Scientist: The target is a 2OG-Fe(II) oxygenase from Gammaproteobacteria, or possibly one domain of it: MNPNLDIQALAAEYDRDERIRIQDVFAAEFAEQVAAHCEQHVPYEYIFVVDGENKVATADEMRTMDSNDAQVLQSKIMEAAAEGVGFLYCGYMMGRARRQAESLPMQFLHSIFEYLNSEEMLSFVSRISGRDDLRSADGQFTRYQPGQFLTRHLDDITSEQRRLAYVFSFCRDWHPDWGGLLQFYEKDGTPRDAWAPGFNTLSLFDVRHVHSVTYVTPFAKRPRHSLTGWFRSMDGSFSG

The starting design is an 80-residue minibinder: SLFIDKLEYKGVTFSLLFFKKRNEDGTKTPVVRIFAKNAKGEFIYGAAEATPKTDVKVDVKNDGKIDTITVETDEDFLNS

Folding the sequences together gives this model.
């Protein structure tokens, strides 16, 4: 974490709305290496909803799909979104890096996951949120490209004991008109805060906040890179 | 806990990341991760359990020849 952060001031801000966006959250050189690995080394897969079911496809499967089949798939993904529950984005579950840790870049991805589960990280988010029940972190490396999105949802899944949602963002010079906003809503659908992704920022919020990642427009010039997931009150499966 | 330290080794400036990883049995292990770009611009990385003086093995040139880099750990970190 950045040693110059004013933890007490950040905790006071979080206490107001149970959500906060923190600038310069990592030390700069760590943030740059995380960003470079998100851009160059994460083996992203496509994650989407079709016919009410969550699907995962490899980059090769998507690249080699017949153009007519791809058009049908796109239409089905958009129909799920129109029905109010849909997504299309790229991800790579952080726990997989350990099992694939034969290269130095993959070993570094695994160290990022270890760090998110570290005493220092859990202490930091506990102090910001005022929680004392956090035991583990889970999540994925995520990438949104033009045409990708995550519709309005809640992260509060009782069996998973999620307490806080996190988004570490690594987007340079992101223009708000490109979309990909972390948008918050009231339960009645009234939009509230909308946060453009930054570089080396943390969005931390209570899992009871309804939110979305807004559609990334066709004119976005760069992918939206992030680490996303949850701090949980249950012990995770983590080992070095 | 903080990735703020630097280490020079044979013309390469390493960044040092110290943290306590959490084990499945609830214990915590102090660790160090070191990384840099080598003289050829290639990513290099080493990992070890942190001790007062830690030997970290790194292939600095990415050529199969392993260097051993001694990293000193802040005593307050080890005792916290």
């Amino acid at each position: 974490m950045n040693p110059n952060l004013d933890i007490q001031a950040l905790a006071a801000e979080y206490d107001r709305d149970e959500r906060i966006r923190i600038q310069d959250v990592f030390a700069a050189e760590f943030a740059e290496q995380v960003a470079a690995h998100c851009e160059q080394h994460v083996p992203y897969e496509y994650i989407f909803v079709v016919d009410g079911e969550n699907k995962v496809a490899t980059a090769d499967e998507m690249r080699t799909m017949d153009s007519n089949d791809a058009q049908v798939l796109q239409s089905k993904i958009m129909e799920a979104a129109a029905e109010g529950v849909g997504f299309l984005y790229c991800g790579y579950m952080m726990g997989r890096a350990r099992r694939q840790a034969e290269s130095l870049p993959m070993q570094f991805l695994h160290s990022i996951f270890e760090y998110l589960n570290s005493e220092e990280m859990l202490s930091f988010v506990s102090r910001i949120s005022g929680r004392d029940d956090l035991r583990s972190a889970d999540g994925q490396f995520t990438r949104y490209q033009p045409g990708q999105f995550l519709t309005r949802h809640l992260d509060d899944i009782t069996s998973e004991q999620r307490r806080l949602a996190y988004v570490f963002s690594f987007c340079r010079d992101w223009h708000p008109d490109w979309g990909g906003l972390l948008q918050f809503y009231e339960k009645d659908g009234t939009p509230r805060d909308a946060w453009a992704p930054g570089f080396n920022t943390l969005s931390l919020f209570d899992v009871r906040h309804v939110h979305s990642v807004t559609y990334v427009t066709p004119f976005a010039k760069r992918p939206r890179h992030s680490l996303t997931g949850w701090f949980r009150s249950m012990d995770g499966s983590f080992s070095g | 806990s903080l990735f703020i330290d630097k280490l020079e080794y044979k013309g390469v400036t390493f960044s040092l990341l110290f943290f306590k990883k959490r084990n499945e049995d609830g214990t915590k292990t102090p660790v160090v991760r070191i990384f840099a770009k080598n003289a050829k611009g290639e990513f290099i990385y080493g990992a070890a359990e942190a001790t007062p003086k830690t030997d970290v093995k790194v292939d600095v040139k990415n050529d199969g020849k392993i260097d051993t880099i001694t990293v000193e750990t802040d005593e307050d970190f080890l005792n916290s």

Where do they meet?

Colleague: On a mostly helical face of the target, with hydrophobic F30, L104, F108 and Y115 beside acidic E114, E119 and E120. The binder lies against it mainly through its second, third and fourth strands. All structures and outcomes here come from computation, not experiment. Each variant is compared with the baseline, meaning the best design so far.

Scientist: Take these binder swaps: V to K at position 12, L to V at 16, R to N at 22 and F to Y at 43. Which binds more strongly, variant or baseline?

Colleague: The baseline, by a wide predicted margin. Its R22 forms a salt bridge with target E119, and its F43 rests against target Q33, H37, L104 and F108. Asparagine lacks arginine's reach and charge, and tyrosine brings a hydroxyl to a partly greasy patch. Either could matter, but the variant has no reliable placement to inspect.

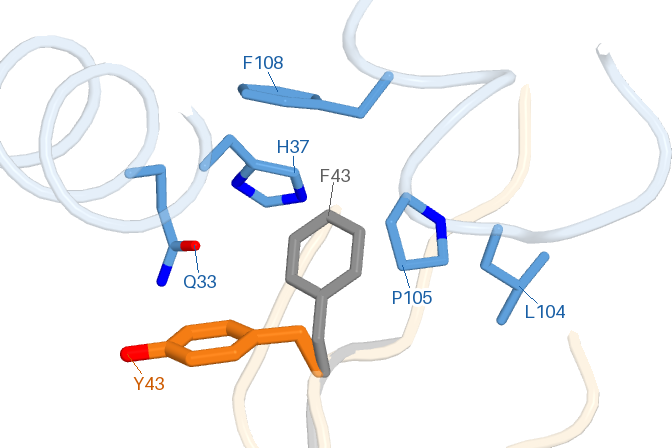
F to Y at position 43, overlaid on the baseline pose near Q33, H37, L104 and F108, with the old side chain gray, the new one orange and target residues blue. The close-ups each come from a single predicted structure, whose polar contacts are dashed; some don't hold up in repeat predictions, and the text doesn't count them.

Scientist: Should I expect a boost from F to Q at position 19, F to V at 43 and F to H at 77?

Colleague: No, expect a steep decline. Binder F19 lies against target E114, Y115 and S118, while F77 only grazes target E120. The new pose is uncertain, but losing the broad rings at both 19 and 43 plausibly costs hydrophobic contact.

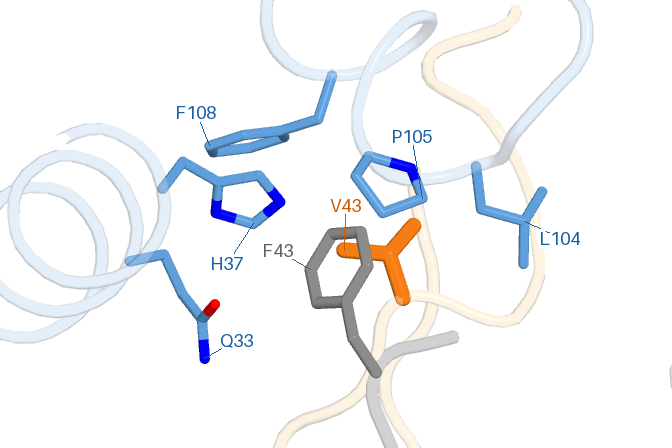
F to V at position 43, overlaid on the baseline pose beside target H37, L104 and F108.

Scientist: What happens with F to Y at position 3, K to R at 6 and F to Y at 19?

Colleague: Predicted binding gets much weaker, with no dependable pose. Binder F3 has no steady contact to lose, and arginine keeps the charge that pairs K6 with target E29. Perhaps a hydroxyl fits poorly at 19, but the contacts don't explain such a drop.

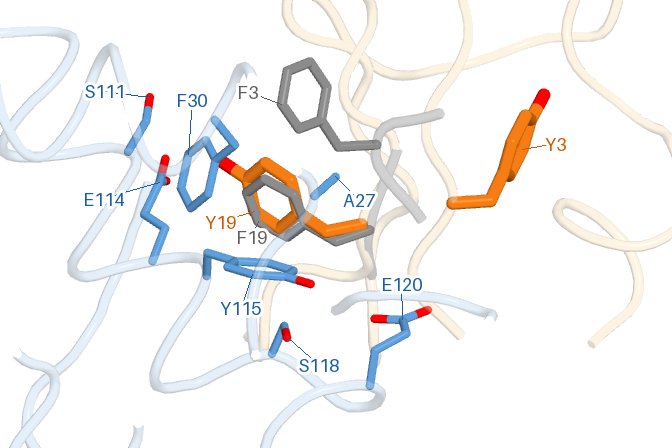
F to Y at positions 19 and 3, overlaid on the baseline pose with target F30, E114 and Y115.

Scientist: Characterise the effect of N to F at position 23, Y to H at 45 and F to Y at 77.

Colleague: Strongly unfavourable in the prediction. Binder Y45 covers target L104, Q107 and F108 and hydrogen-bonds to S111. The variant sits differently, with none of the swapped residues in steady contact. The smaller, more polar histidine may anchor that patch poorly.

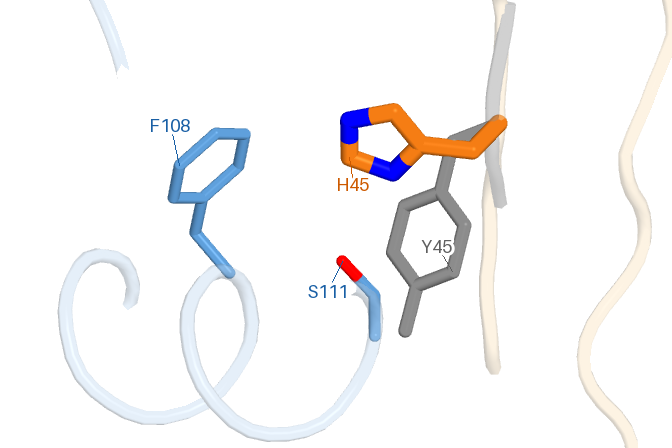
Y to H at position 45 near target F108 and S111, with the old binder overlaid on the new pose.

Scientist: Is L to E at position 2, with R to M at 22 and R to Y at 33, an improvement?

Colleague: No, it's a long step backward in the model. Binder position 2 goes from touching target M1 to putting a negative charge near target E120. M22 touches target S118 and E119 but loses the salt bridge, and Y33 trades R33's salt bridge with target E114 for a hydrogen bond. All three plausibly suit an acidic surface less well.

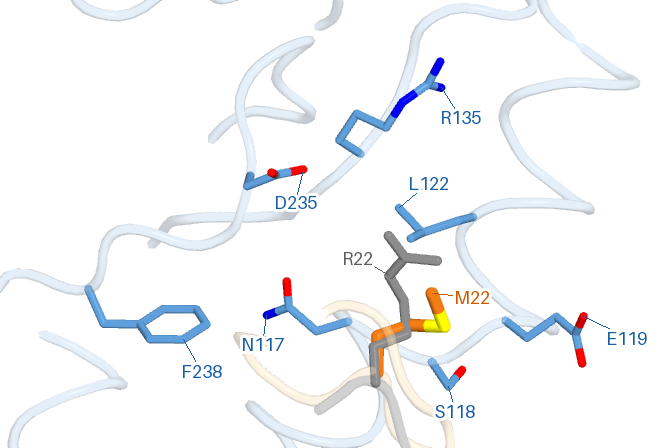
R to M at position 22, with target N117, S118, E119 and L122.

Scientist: Does a variant with S to R at position 1, F to Y at 19, R to W at 22 and R to Y at 33 bind less well?

Colleague: Yes, far less well by prediction, and its placement is unresolved. Binder S1 only brushes the target, but the arginines at 22 and 33 pair with target E119 and E114. Neutral rings cannot replace those charges.

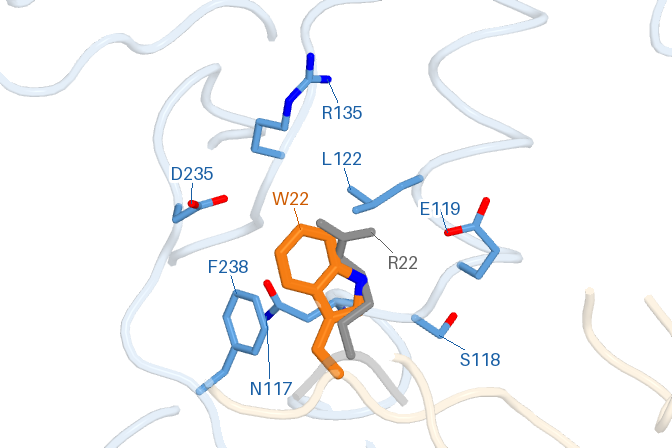
R to W at position 22, overlaid on the baseline pose by target S118, E119 and L122.

Scientist: Rank R to A at position 22, E to M at 24 and R to A at 33 against the baseline.

Colleague: The baseline appears far stronger. Binder R22 also lies along target N117, S118, L122 and F238 and hydrogen-bonds to the R135 backbone, whereas A22 just skims N117 and S118. A33 makes no steady contact, and M24 loses E24's touch on target S239. The arginines seem to supply reach as well as charge.

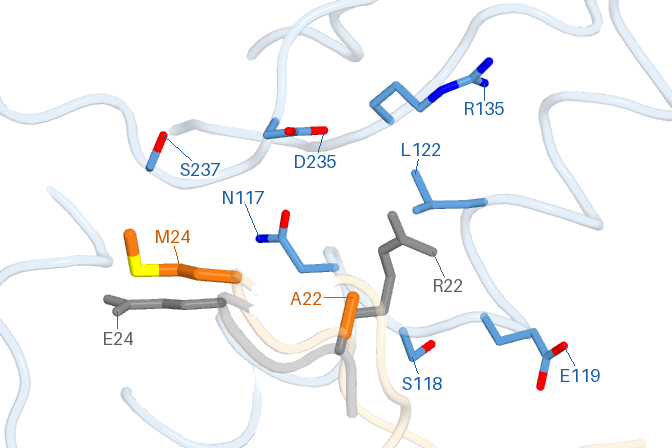
R to A at position 22 and E to M at 24, near target N117, S118 and E119.

Scientist: Should I expect a boost from I to L at position 4, F to H at 35 and Y to N at 45?

Colleague: No, a large decline is likely. The baseline's F35 meets target F30, Q33 and F108, next to the patch under Y45. The pose changes, and neither H35 nor N45 holds a steady contact, which suggests these polar groups suit that surface poorly. Position 4 stays out of contact.

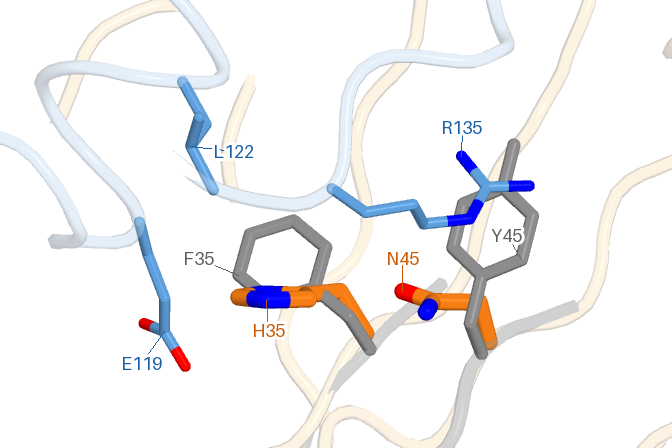
F to H at position 35 and Y to N at 45, with the old binder overlaid on the new pose and target E119, L122 and R135 drawn.

Scientist: What if we go with F to E at position 3, Y to K at 9 and F to D at 43?

Colleague: Modelled binding weakens sharply, and no clear pose emerges. Of the original residues, only binder F43 steadily touches the target. Burying aspartate against target L104 and F108 would be costly, though the other swaps could disturb the binder's fold.

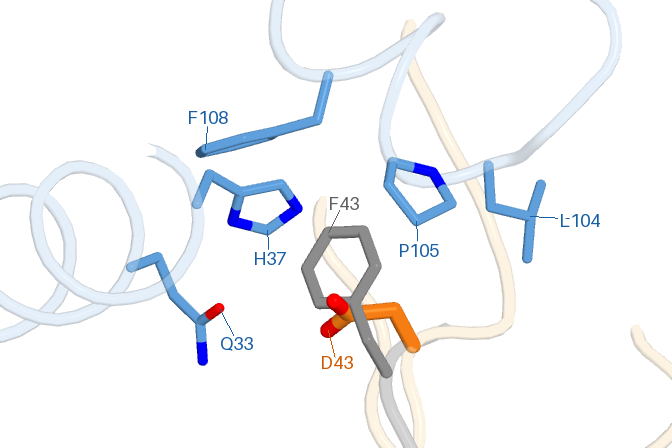
F to D at position 43, overlaid on the baseline pose among target H37, L104 and F108.

Scientist: How would you characterise F to Q at position 19, R to L at 22 and Y to T at 45?

Colleague: Very unfavourable, as computed, with no trustworthy pose. The binder gives up its ring against target Y115, its charge at E119 and its ring over L104 and F108. The losses span the interface and can't be separated.

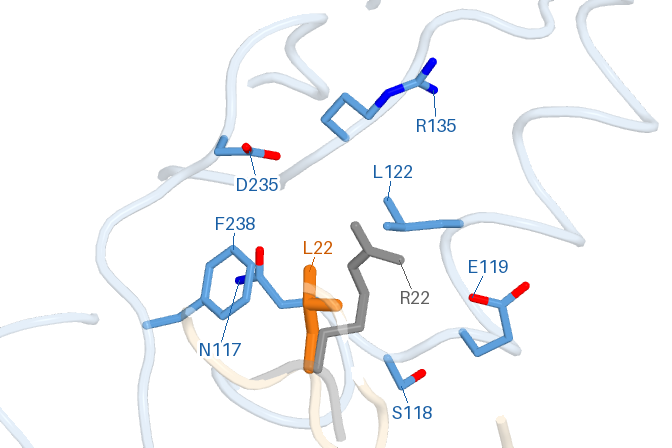
R to L at position 22, overlaid on the baseline pose near target S118, E119 and L122.

Scientist: Do we improve with S to E at position 1, F to Y at 19, Y to M at 45 and F to I at 77?

Colleague: No, that's a major predicted setback, with the binding arrangement left uncertain. Methionine is hydrophobic but lacks Y45's flat face against target L104 and F108. Glutamate at 1 might also be repelled by target E120.

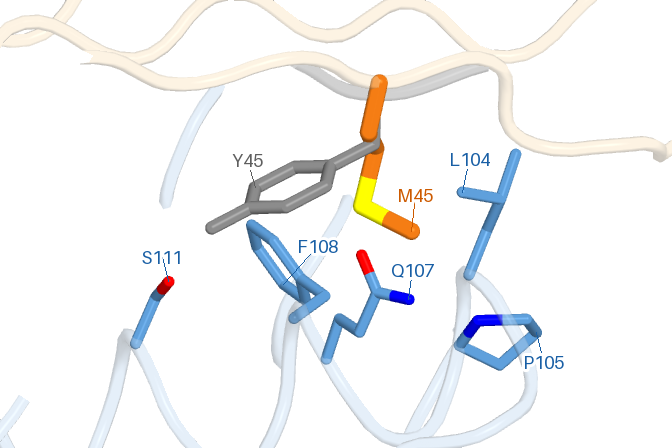
Y to M at position 45, overlaid on the baseline pose beside target L104, F108 and S111.

Scientist: Is binding poorer with K to N at position 20, R to H at 22 and Y to A at 45?

Colleague: Yes, much poorer in the model, which can't settle on a pose. Binder K20 hydrogen-bonds to target E119 and E120 through its backbone, which asparagine could also do. Likelier causes are the shorter, mostly neutral histidine at 22 and the missing ring at 45.

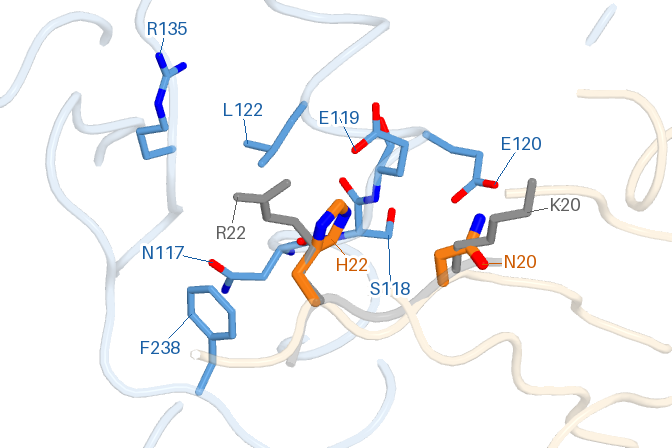
R to H at position 22 and K to N at 20, overlaid on the baseline pose near target E119 and E120.

Scientist: Which is stronger, the baseline or F to Y at position 3, K to L at 21 and F to M at 35?

Colleague: The baseline is predicted to be far stronger, and the variant's placement is doubtful. Leucine can't keep binder K21's salt bridge with target E114, and flexible methionine may fit target F30 and F108 less well than a ring.

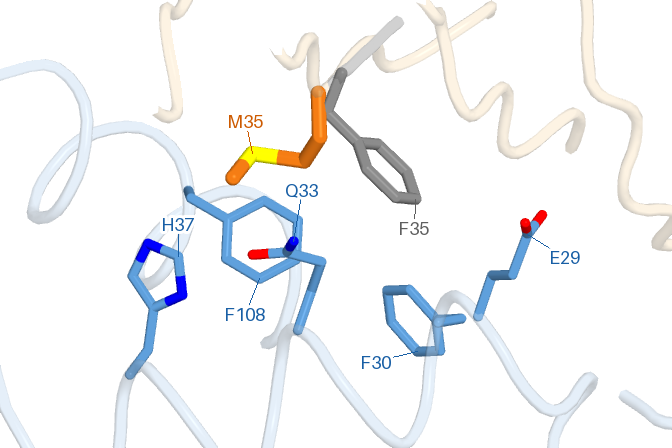
F to M at position 35, overlaid on the baseline pose by target F30, Q33 and F108.

Scientist: Should S to I at position 1, L to W at 2, F to E at 3 and R to W at 22 boost binding?

Colleague: No, expect a heavy loss, without a credible pose. The binder's first three residues make little contact, chiefly L2 with target M1. Removing R22's pairing with target E119 is the clearer suspect, though it isn't isolated.

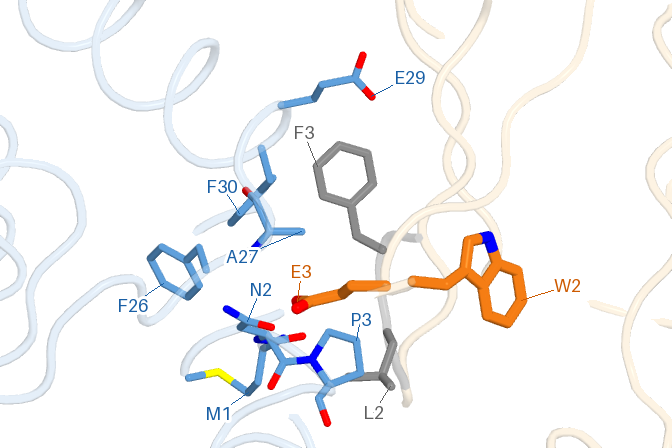
L to W at position 2 and F to E at 3, overlaid on the baseline pose near target M1, E29 and F30.

Scientist: What happens with K to R at position 21, N to D at 23 and F to V at 77?

Colleague: Computed binding falls a long way, and the pose becomes unreliable. Arginine could still pair with target E114, and binder N23 and F77 make little or no contact, so the contacts don't explain this.

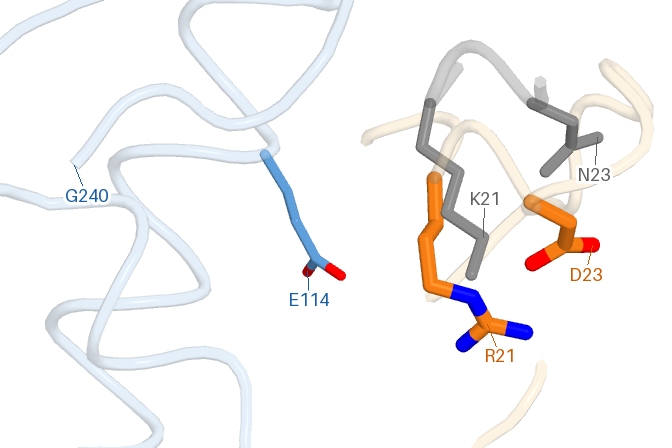
K to R at position 21 and N to D at 23, with target E114 and G240.

Scientist: Characterise E to R at position 24, A to G at 36 and Y to W at 45.

Colleague: Favourable: predicted binding improves, and this becomes the baseline. Binder W45 covers target L104, Q107, F108 and S111 as tyrosine does, without the hydrogen bond, so a large ring may be what counts. G36 now grazes target Q33, R24 loses the S239 contact, and binder K20 gains a salt bridge with target E120. No single swap can take the credit.

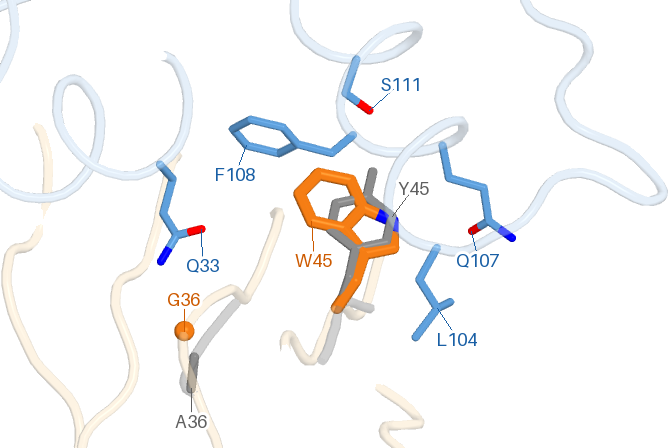
Y to W at position 45 and A to G at 36, with target Q33, L104 and F108.

Scientist: From there, are D to P at position 5, W to Y at 45, N to H at 62 and E to K at 75 an improvement?

Colleague: Yes, a predicted improvement, so all four carry forward. Binder Y45 regains its hydrogen bond to target S111, and P5 and F3 now touch target E29. Replacing aspartate at 5 may ease repulsion from that glutamate. Position 62 still only brushes target L104, 75 stays out of contact, and K20's new salt bridge goes.

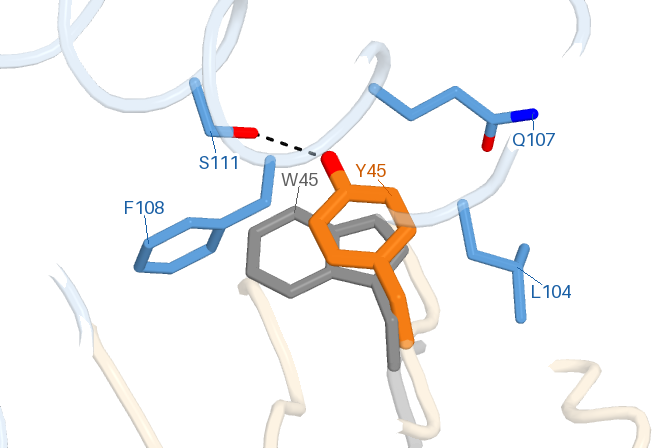
W to Y at position 45, against target L104, Q107, F108 and S111.

Scientist: Does adding L to A at position 16, R to E at 24 and V to I at 71 weaken binding?

Colleague: No, it's modelled to bind better and becomes the baseline. Binder R24 hydrogen-bonds to the target's S237 backbone but sits near positive R98, while E24 rests on target F238. Relieving that repulsion may help, though 16 and 71, with no steady target contact, could act through the fold.

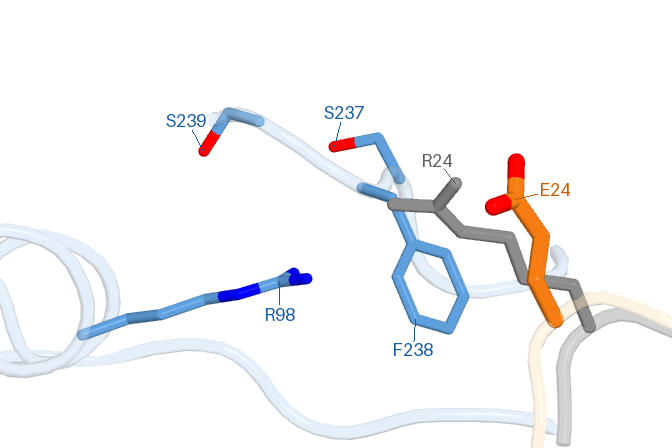
R to E at position 24, with target R98, S237 and F238.

Scientist: Which design is best overall?

Colleague: That last variant, which has a confident interface and far better predicted binding than the start: SLFIPKLEYKGVTFSALFFKKRNEDGTKTPVVRIFGKNAKGEFIYGAAEATPKTDVKVDVKHDGKIDTITIETDKDFLNS

It retains P5, A16, G36, H62, I71 and K75, with positions 24 and 45 back to their original residues. The main contact residues are unchanged, so the gain may come from how the binder presents them.

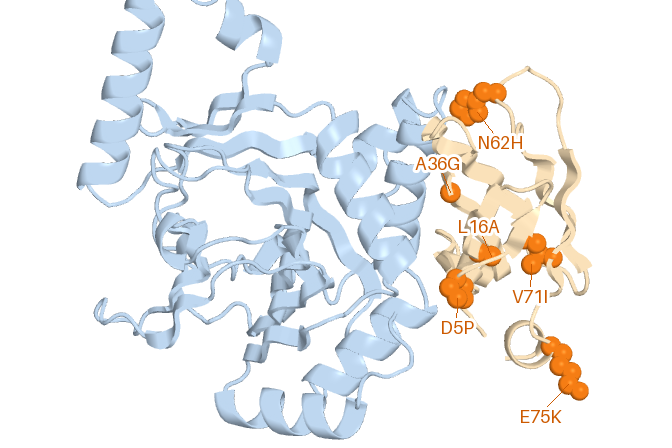
The final complex, with the target pale blue, the binder pale orange and side chains that differ from the start as orange spheres.

Scientist: So what does this target want from a binder?

Colleague: The predictions favour hydrophobic rings on one side and positive charge on the other. Binder F35, F43 and a large aromatic at 45, tyrosine or tryptophan, cover the area around target F108. Binder F3, L17 and F19 extend that cover over target F30 and Y115. Binder K21 and R33 pair with target E114, R22 and K28 pair with target E119, and the backbone at 20 hydrogen-bonds to target E119 and E120.

Since swaps always come in groups, single-position lessons are inferences. Still, the predictions favour avoiding small or polar replacements for the central rings, even tyrosine at 19 or 43, along with neutral residues at 22 or 33 and like charges near target E120 or R98.